# Varying a minibinder against a Pseudoalteromonas peptidase

The surface this 68-residue minibinder covers on a Pseudoalteromonas peptidase is made mostly of loops. One offers two neighboring phenylalanines and exposed backbone, while others present histidines, isoleucine and arginine near a charged stretch of helix.

Target sequence: MINDVMKVSWLLLSIWLVANANAASASARLYEDMSILTSQEHQGREAGNPTPNLTAQFLYERFQNLGIEVNYQSFEFKIGFFSKKLGHNVIATLPCTVDQCGKKLIITAHYDHLGGQGNSFYAGANDNATGTAALLAIAEALKEQTRFGDVIFLATDAEEKGLYGAKHYVSKADTKSYALNINLDMLAINNKNTLYALHDKRAKKFIKQFKQQDKSFKVFSTSSQFRLHKKLNDNRINWHKASDHYAFSLKKIPYIYLGMGIDDKHHTKKDTLDNMNFEKYQSVVESISDFIVSLAQVPLESTN

Starting binder sequence: GIEDMNVEQLKILIAKLEAAIVKAEKDYAEAVAADPQPSWYQLEDMKNRIKFMNISLQDLYALKASKE

Predicted complex (target, then binder):
């Protein structure tokens, strides 16, 4: 009796210690990934970096170290009439785990930013190391889960240059096999404590699951850019076209854009990790991860 | 295409692009000085277009030189 109680107590402590160590490790990895992506070594991640593309290499290795199938996708993009640069998408795939698979889910975030020189660079923490690091965290959370369809993590290059990475990807894709794009762009919590979810009408059924989750932040969802403009009290940006989800929309793939909107640090050298509330950002990533896990656990179908 | 243009055709295109850059730089300077100022996004788009045009102008100079 006493020996059995002591053995069960040690087992429960061990389970608790492993669970807490795993949670602390996931939090530490998210912070470390953010720190690396915003570091001076990565020089503001401008698309068309001469050599090597350290950010694409970092992302590739991180997915590979998670045991996830990962590939580069190289493409050219124009910077003048004849002058071109190379871009590199990073594509990580978690395959379906069941016999009868639904359509694919694709999660996107651009990893490129504005560049710089030496100590004078655009770190691009909110735009868009936050979305990029979230890809890694979500893939890690999902890799041991049952999946009723393929889940693709696409870290895009050259979004700031004109959505070139996303456009190149969809030009090569069998677009009919995709049920949904979720685009992550600028996930640092804002002063309004509100995540904006712009979606097309066909994606409305998916966003309901996200809104039902318990969260430490508000979600404002709409299919109307007009309503988003009113909510933001700012009509200067076409949010339907503003990020990589537009490339998918052009190919008739339903989308959800998730982001915190534009702040006064956007496209400045003050967009840094030190200027973010990391703990609230971590909570946002965890909530999005739970949402994507829930989507992956049912077969997704086209909504024509 | 542009690659097949002769030197005289390239001189005309270069002159047109030079004039377009001057106008775009003037439009950008006016936008920066405006009250209210255009959005950050609009100003960035204007700068990116000027950068593209300047790189393209260097491309045309190089092409013209290759045919001389």
């Amino acid at each position: 009796m006493i020996n059995d109680v002591m053995k069960v107590s040690w087992l429960l402590l061990s389970i608790w210690l492993v669970a807490n160590a795993n949670a602390a490790s996931a939090s530490a990895r998210l912070y470390e990934d953010m720190s690396i992506l915003t570091s001076q070594e990565h020089q503001g991640r401008e698309a068309g970096n001469p050599t090597p593309n350290l950010t694409a290499q970092f992302l590739y290795e991180r997915f590979q170290n998670l045991g996830i199938e990962v590939n580069y996708q190289s493409f050219e993009f124009k910077i003048g009439f004849f002058s071109k640069k190379l871009g590199h998408n990073v594509i990580a795939t978690l395959p379906c785990t069941v016999d009868q698979c639904g359509k694919k889910l694709i999660i996107t975030a651009h990893y490129d930013h504005l560049g710089g020189q030496g100590n004078s660079f655009y770190a691009g923490a909110n735009d868009n190391a936050t979305g990029t690091a979230a890809l890694l965290a979500i893939a890690e959370a999902l890799k041991e889960q049952t999946r009723f369809g393929d889940v693709i993590f696409l870290a895009t290059d050259a979004e700031e240059k004109g959505l070139y990475g996303a456009k190149h990807y969809v030009s090569k894709a069998d677009t009919k096999s995709y049920a949904l794009n979720i685009n992550l762009d600028m996930l640092a919590i804002n002063n309004k404590n509100t995540l904006y979810a712009l979606h097309d009408k066909r994606a409305k059924k998916f966003i309901k699951q996200f809104k039902q989750q318990d969260k430490s932040f508000k979600v404002f969802s709409t299919s109307s850019q007009f309503r988003l403009h009113k909510k933001l009290n700012d009509n200067r940006i076409n949010w339907h076209k503003a990020s990589d989800h537009y490339a998918f929309s052009l190919k008739k793939i339903p989308y959800i854009y998730l982001g915190m909107g534009i702040d006064d640090k956007h496209h400045t050298k003050k967009d840094t990790l030190d200027n973010m509330n990391f703990e609230k950002y971590q909570s946002v990533v965890e909530s999005i991860s739970d949402f994507i896990v829930s989507l992956a656990q049912v077969p997704l179908e086209s909504t024509n | 295409g542009i690659e097949d243009m002769n030197v005289e055709q390239l001189k005309i295109l270069i002159a047109k692009l030079e004039a377009a850059i001057v106008k775009a730089e003037k439009d950008y300077a006016e936008a920066v000085a405006a009250d209210p100022q255009p959005s950050w996004y609009q100003l960035e788009d204007m700068k990116n277009r000027i950068k593209f045009m300047n790189i393209s102008l260097q491309d045309l100079y190089a092409l013209k030189a290759s045919k001389e």

All structures and shifts in binding described here are computed, not measured. Each mutant is made from the running best and compared with it.

## 1. S56T

Binder S56, in the second helix, rests against target F81 and hydrogen-bonds to its backbone. Would S56T strengthen the binder's grip?

Result: No, the predicted grip weakens, and S56 stays. No reliable pose emerges, but threonine's extra methyl may crowd a close approach to the loop.

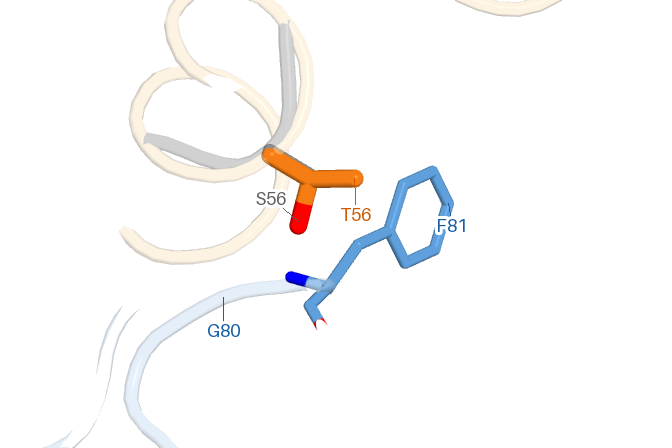
S56T laid onto the earlier pose, with the old side chain gray, the new one orange, and target G80 and F81 blue. Here and below, any dashes link polar atoms that lie close in one sampled model; some don't hold up in repeat predictions, and the text doesn't count them.

## 2. D59L

Binder D59, in the same helix, hydrogen-bonds to the backbone of target F81, F82 and S83, bonds to the S83 side chain, and touches F82. Suppose D59L were present: would this be a poorer binder?

Result: Yes, a far poorer one is predicted, so D59 stays. The mutant cannot be placed with confidence, probably because leucine's side chain cannot accept those hydrogen bonds.

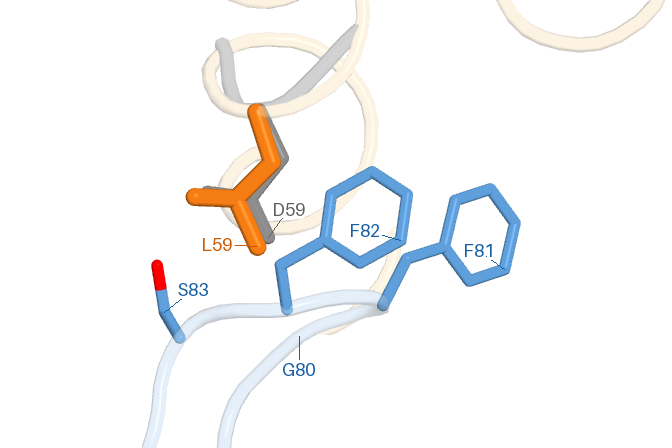
D59L laid onto the earlier pose beside target G80 through S83.

## 3. F52S and S56Y

Binder F52 lies against target I79, G80 and F81, one helical turn from S56 and its bond to the F81 backbone. Is binding gained or reduced with F52S and S56Y?

Result: Reduced, by prediction, and neither is kept. The pose is uncertain. Lost aromatic contact, crowding by tyrosine, or both could be responsible.

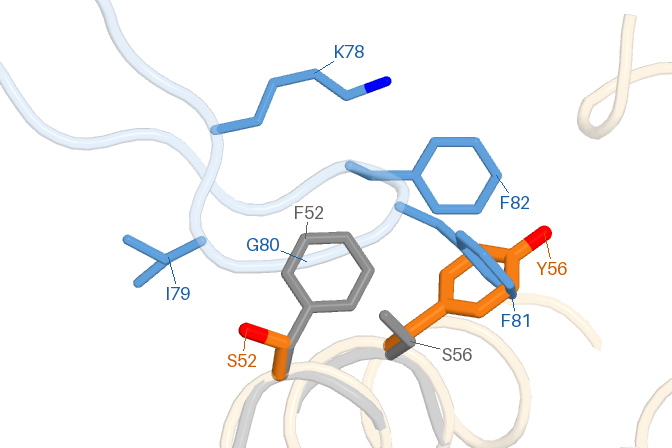
F52S and S56Y laid onto the earlier pose beside target K78 through F82.

## 4. I2M and E3R

In the binder's opening loop, I2 touches target F81 and F82, and E3 touches F82. If we swap in I2M and E3R, does the binder hold on any differently?

Result: Yes, it is predicted to hold on better, and this becomes the running best. M2 and R3 keep the same partners. Arginine may suit the aromatic ring of F82 better than glutamate, though this mutant alone cannot separate the changes.

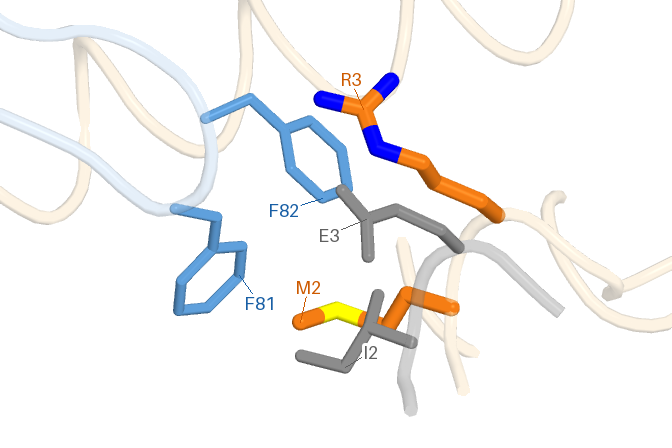
I2M and E3R beside target F81 and F82.

## 5. D59L

With M2 and R3 in place, binder D59 still hydrogen-bonds to the target loop from F81 to S83. D59L on this background: keep or toss?

Result: Toss; predicted binding worsens greatly, again without a dependable pose. The altered opening loop apparently cannot make up for losing aspartate.

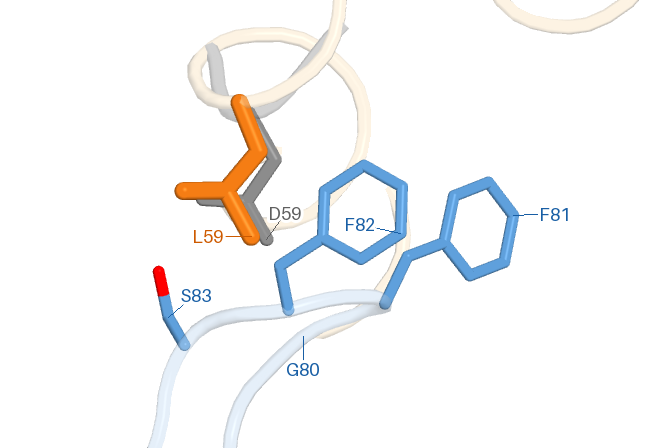
D59L overlaid on the running best's pose, with target G80 through S83.

## 6. M2I

Binder M2 leans on target F81 and F82. Does binding get worse or better if M2I restores isoleucine?

Result: Most likely neither; the prediction is about level, and M2 stays. Isoleucine touches the same rings, which points to E3R as the source of the earlier gain.

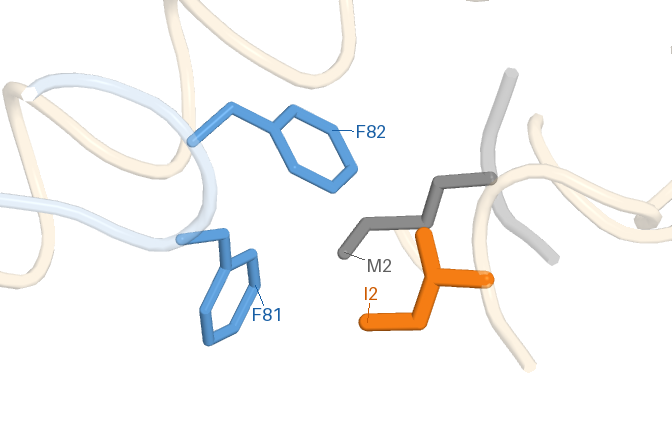
M2I beside target F81 and F82.

## 7. E44R

Binder E44, in the second helix, only grazes target H267. Would E44R strengthen the grip?

Result: Yes, modelled binding strengthens, giving a new running best. R44 forms salt bridges with target E159 and E160 and lies against H267, so matching this acidic patch is the likely benefit. Elsewhere, binder N48 hydrogen-bonds to the E160 backbone and binder S39 meets target I237, although binder K51 sits near the similarly charged target K161.

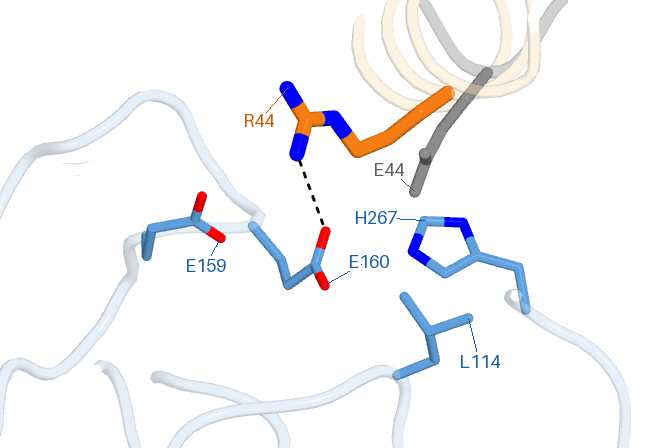
E44R with target L114, E159, E160 and H267.

## 8. P38N

Binder P38, in the loop before the second helix, hardly reaches target R236. Suppose P38N were present: would binding be poorer?

Result: No, it is predicted to be about as good, and P38 stays. N38 makes no lasting target contact. Binder D35 gains a salt bridge to R236, while binder Q37 loses its backbone bond to R236, and S39 and W40 lose contact with target I237. These shifts may cancel.

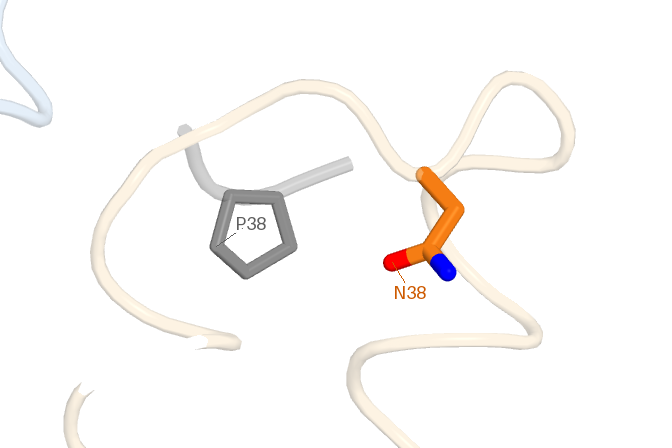
P38N, with the old binder laid onto the new pose.

## 9. L60M

Binder L60, in the second helix, sits against target F81. Is binding gained or reduced with L60M?

Result: Reduced in the prediction, so L60 stays. Methionine still touches F81, but binder D59 loses its bond to the F81 backbone. The longer side chain may disturb the neighboring fit.

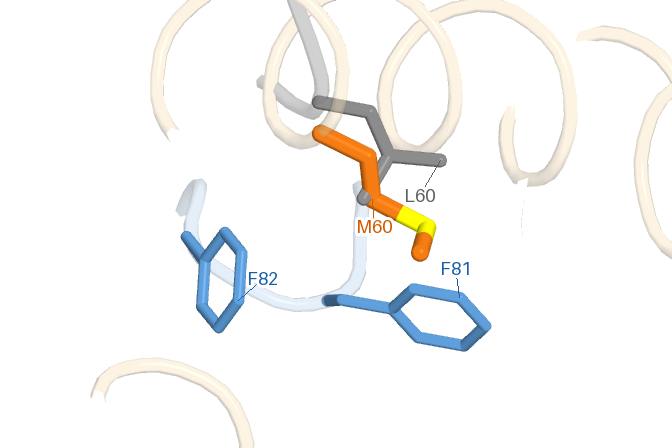
L60M beside target F81 and F82.

## 10. D59H

Binder D59 hydrogen-bonds along the target backbone from F81 to S83. If we swap in D59H, does the binder hold on differently?

Result: Yes, it is predicted to lose much of its hold, and D59 remains. No trustworthy pose results. Histidine can form hydrogen bonds, but its ring probably cannot replace a compact, charged carboxylate facing backbone NH groups.

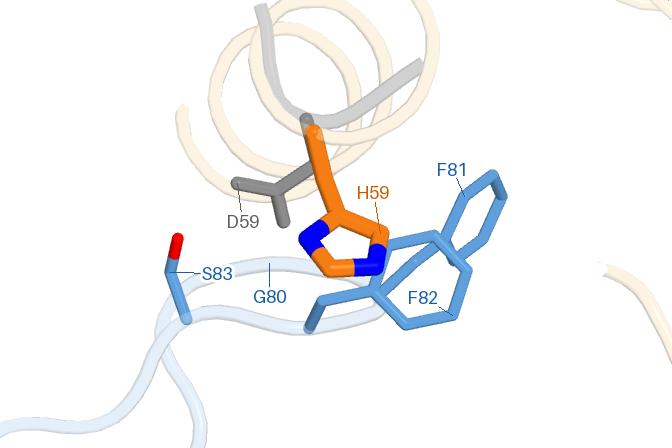
D59H laid onto the earlier pose beside target G80 through S83.

## 11. I55V

Binder I55, in the second helix, presses on target I79 and G80. I55V: keep or toss?

Result: Keep; computed binding improves, and V55 joins the running best. Its partners are unchanged, so the contacts do not explain the gain. A smaller side chain may simply sit more easily against the loop.

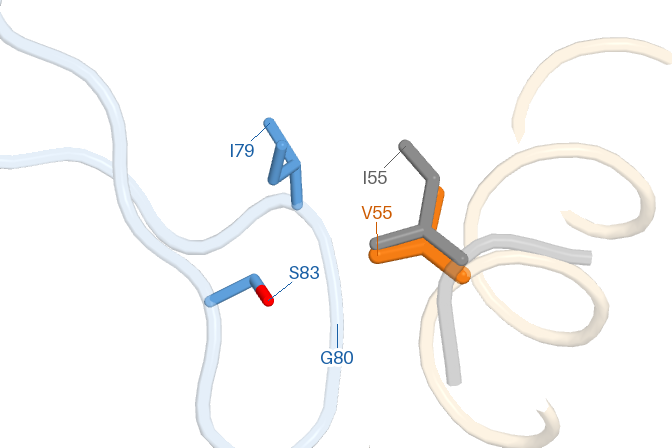
I55V with target I79, G80 and S83.

## 12. W40P

Binder W40, at the start of the second helix, covers target H266 and H267. Does binding get worse or better with W40P?

Result: Better, according to the prediction, and P40 is carried forward. Proline touches only H266, but binder Y41 now reaches target I262 and H266. Removing the bulky tryptophan may let tyrosine settle in, and proline often suits a helix's first turn.

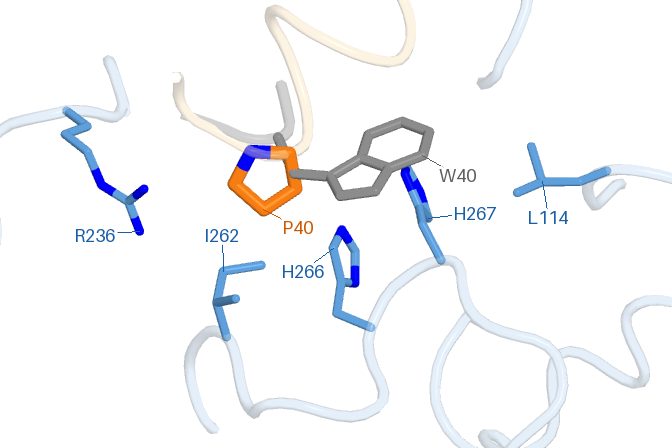
W40P with target L114, R236, I262, H266 and H267.

## 13. Y41I and F52I

Binder Y41 contacts target I237, I262 and H266, while binder F52 spans target K78 through F81. Would Y41I with F52I strengthen the grip?

Result: No, the predicted grip weakens sharply, and both aromatics stay. I41 retains only I237, and I52 only I79. Isoleucine seems to lack the breadth of a ring, though neither change is tested alone.

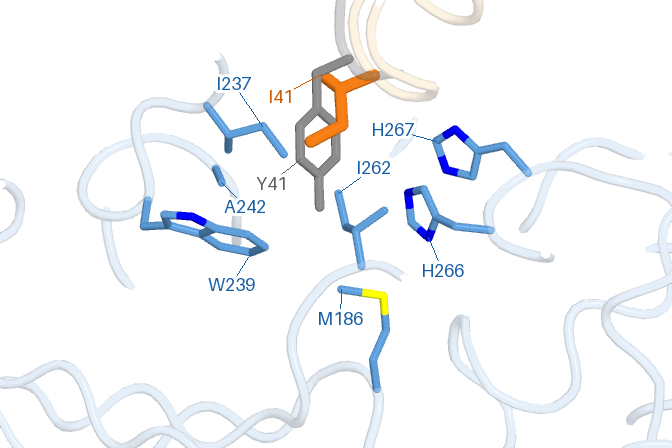
Y41I among target residues including I237, I262 and H266.

## 14. L60F

Binder L60 still rests on target F81. Suppose L60F were present: would this be a poorer binder?

Result: Yes, a poorer one is expected, so L60 remains. F60 reaches both F81 and F82, but binder F52 and S56 lose their packing against F81. As with methionine, the replacement appears to unsettle its neighbors.

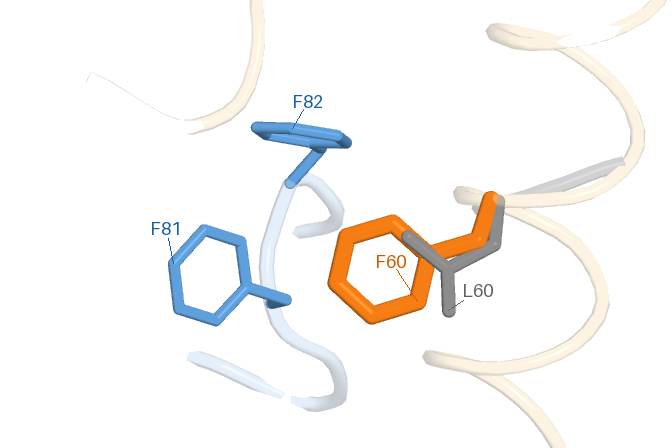
L60F beside target F81 and F82.

## 15. S39N

Binder S39, in the loop before the second helix, touches target R236. Is binding gained or reduced with S39N?

Result: Neither; predicted binding is about unchanged, and S39 stays. N39 hydrogen-bonds to the R236 backbone and touches R236 and I237, while binder P40 meets target I262. The contacts do not explain why these additions bring no clear gain.

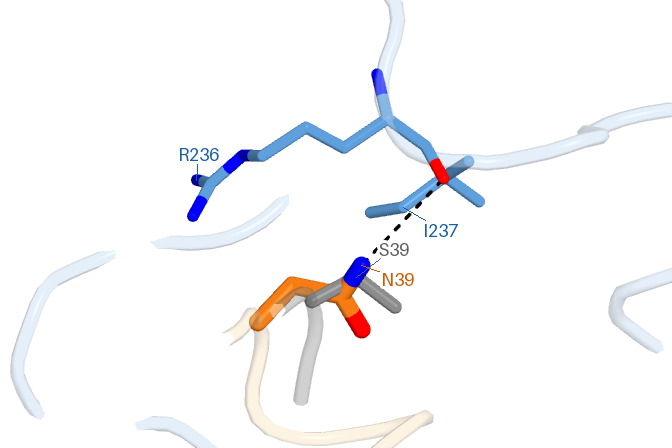
S39N beside target R236 and I237.

## What does this target want from a binder?

The best design overall carries I2M, E3R, W40P, E44R and I55V. It is predicted to bind far better than the start, with a confidently modelled interface.

Final binder sequence: GMRDMNVEQLKILIAKLEAAIVKAEKDYAEAVAADPQPSPYQLRDMKNRIKFMNVSLQDLYALKASKE

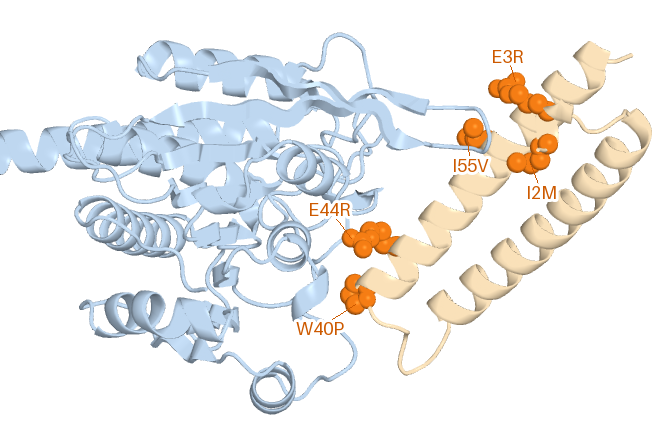
The final complex, with the target pale blue, the binder pale orange, and side chains that differ from the start as orange spheres.

The predictions favor a close fit to the target loop from I79 to S83. On the binder, that means aspartate at 59 and a small serine at 56 to hydrogen-bond with the backbone, surrounded by nonpolar F52, V55, L60 and L63. Arginine is preferred to glutamate at 3, while methionine and isoleucine serve about equally at 2.

Toward the other end of the interface, they favor binder R44 facing target E160, and proline at 40 beside an aromatic Y41 that covers target I237, I262 and H266. Asparagine at binder 38 or 39 makes little difference.

They disfavor leucine or histidine at 59, threonine at 56, methionine or phenylalanine at 60, and the pairs F52S with S56Y and Y41I with F52I. Added contact alone does not ensure better predicted binding, especially when neighboring residues lose theirs.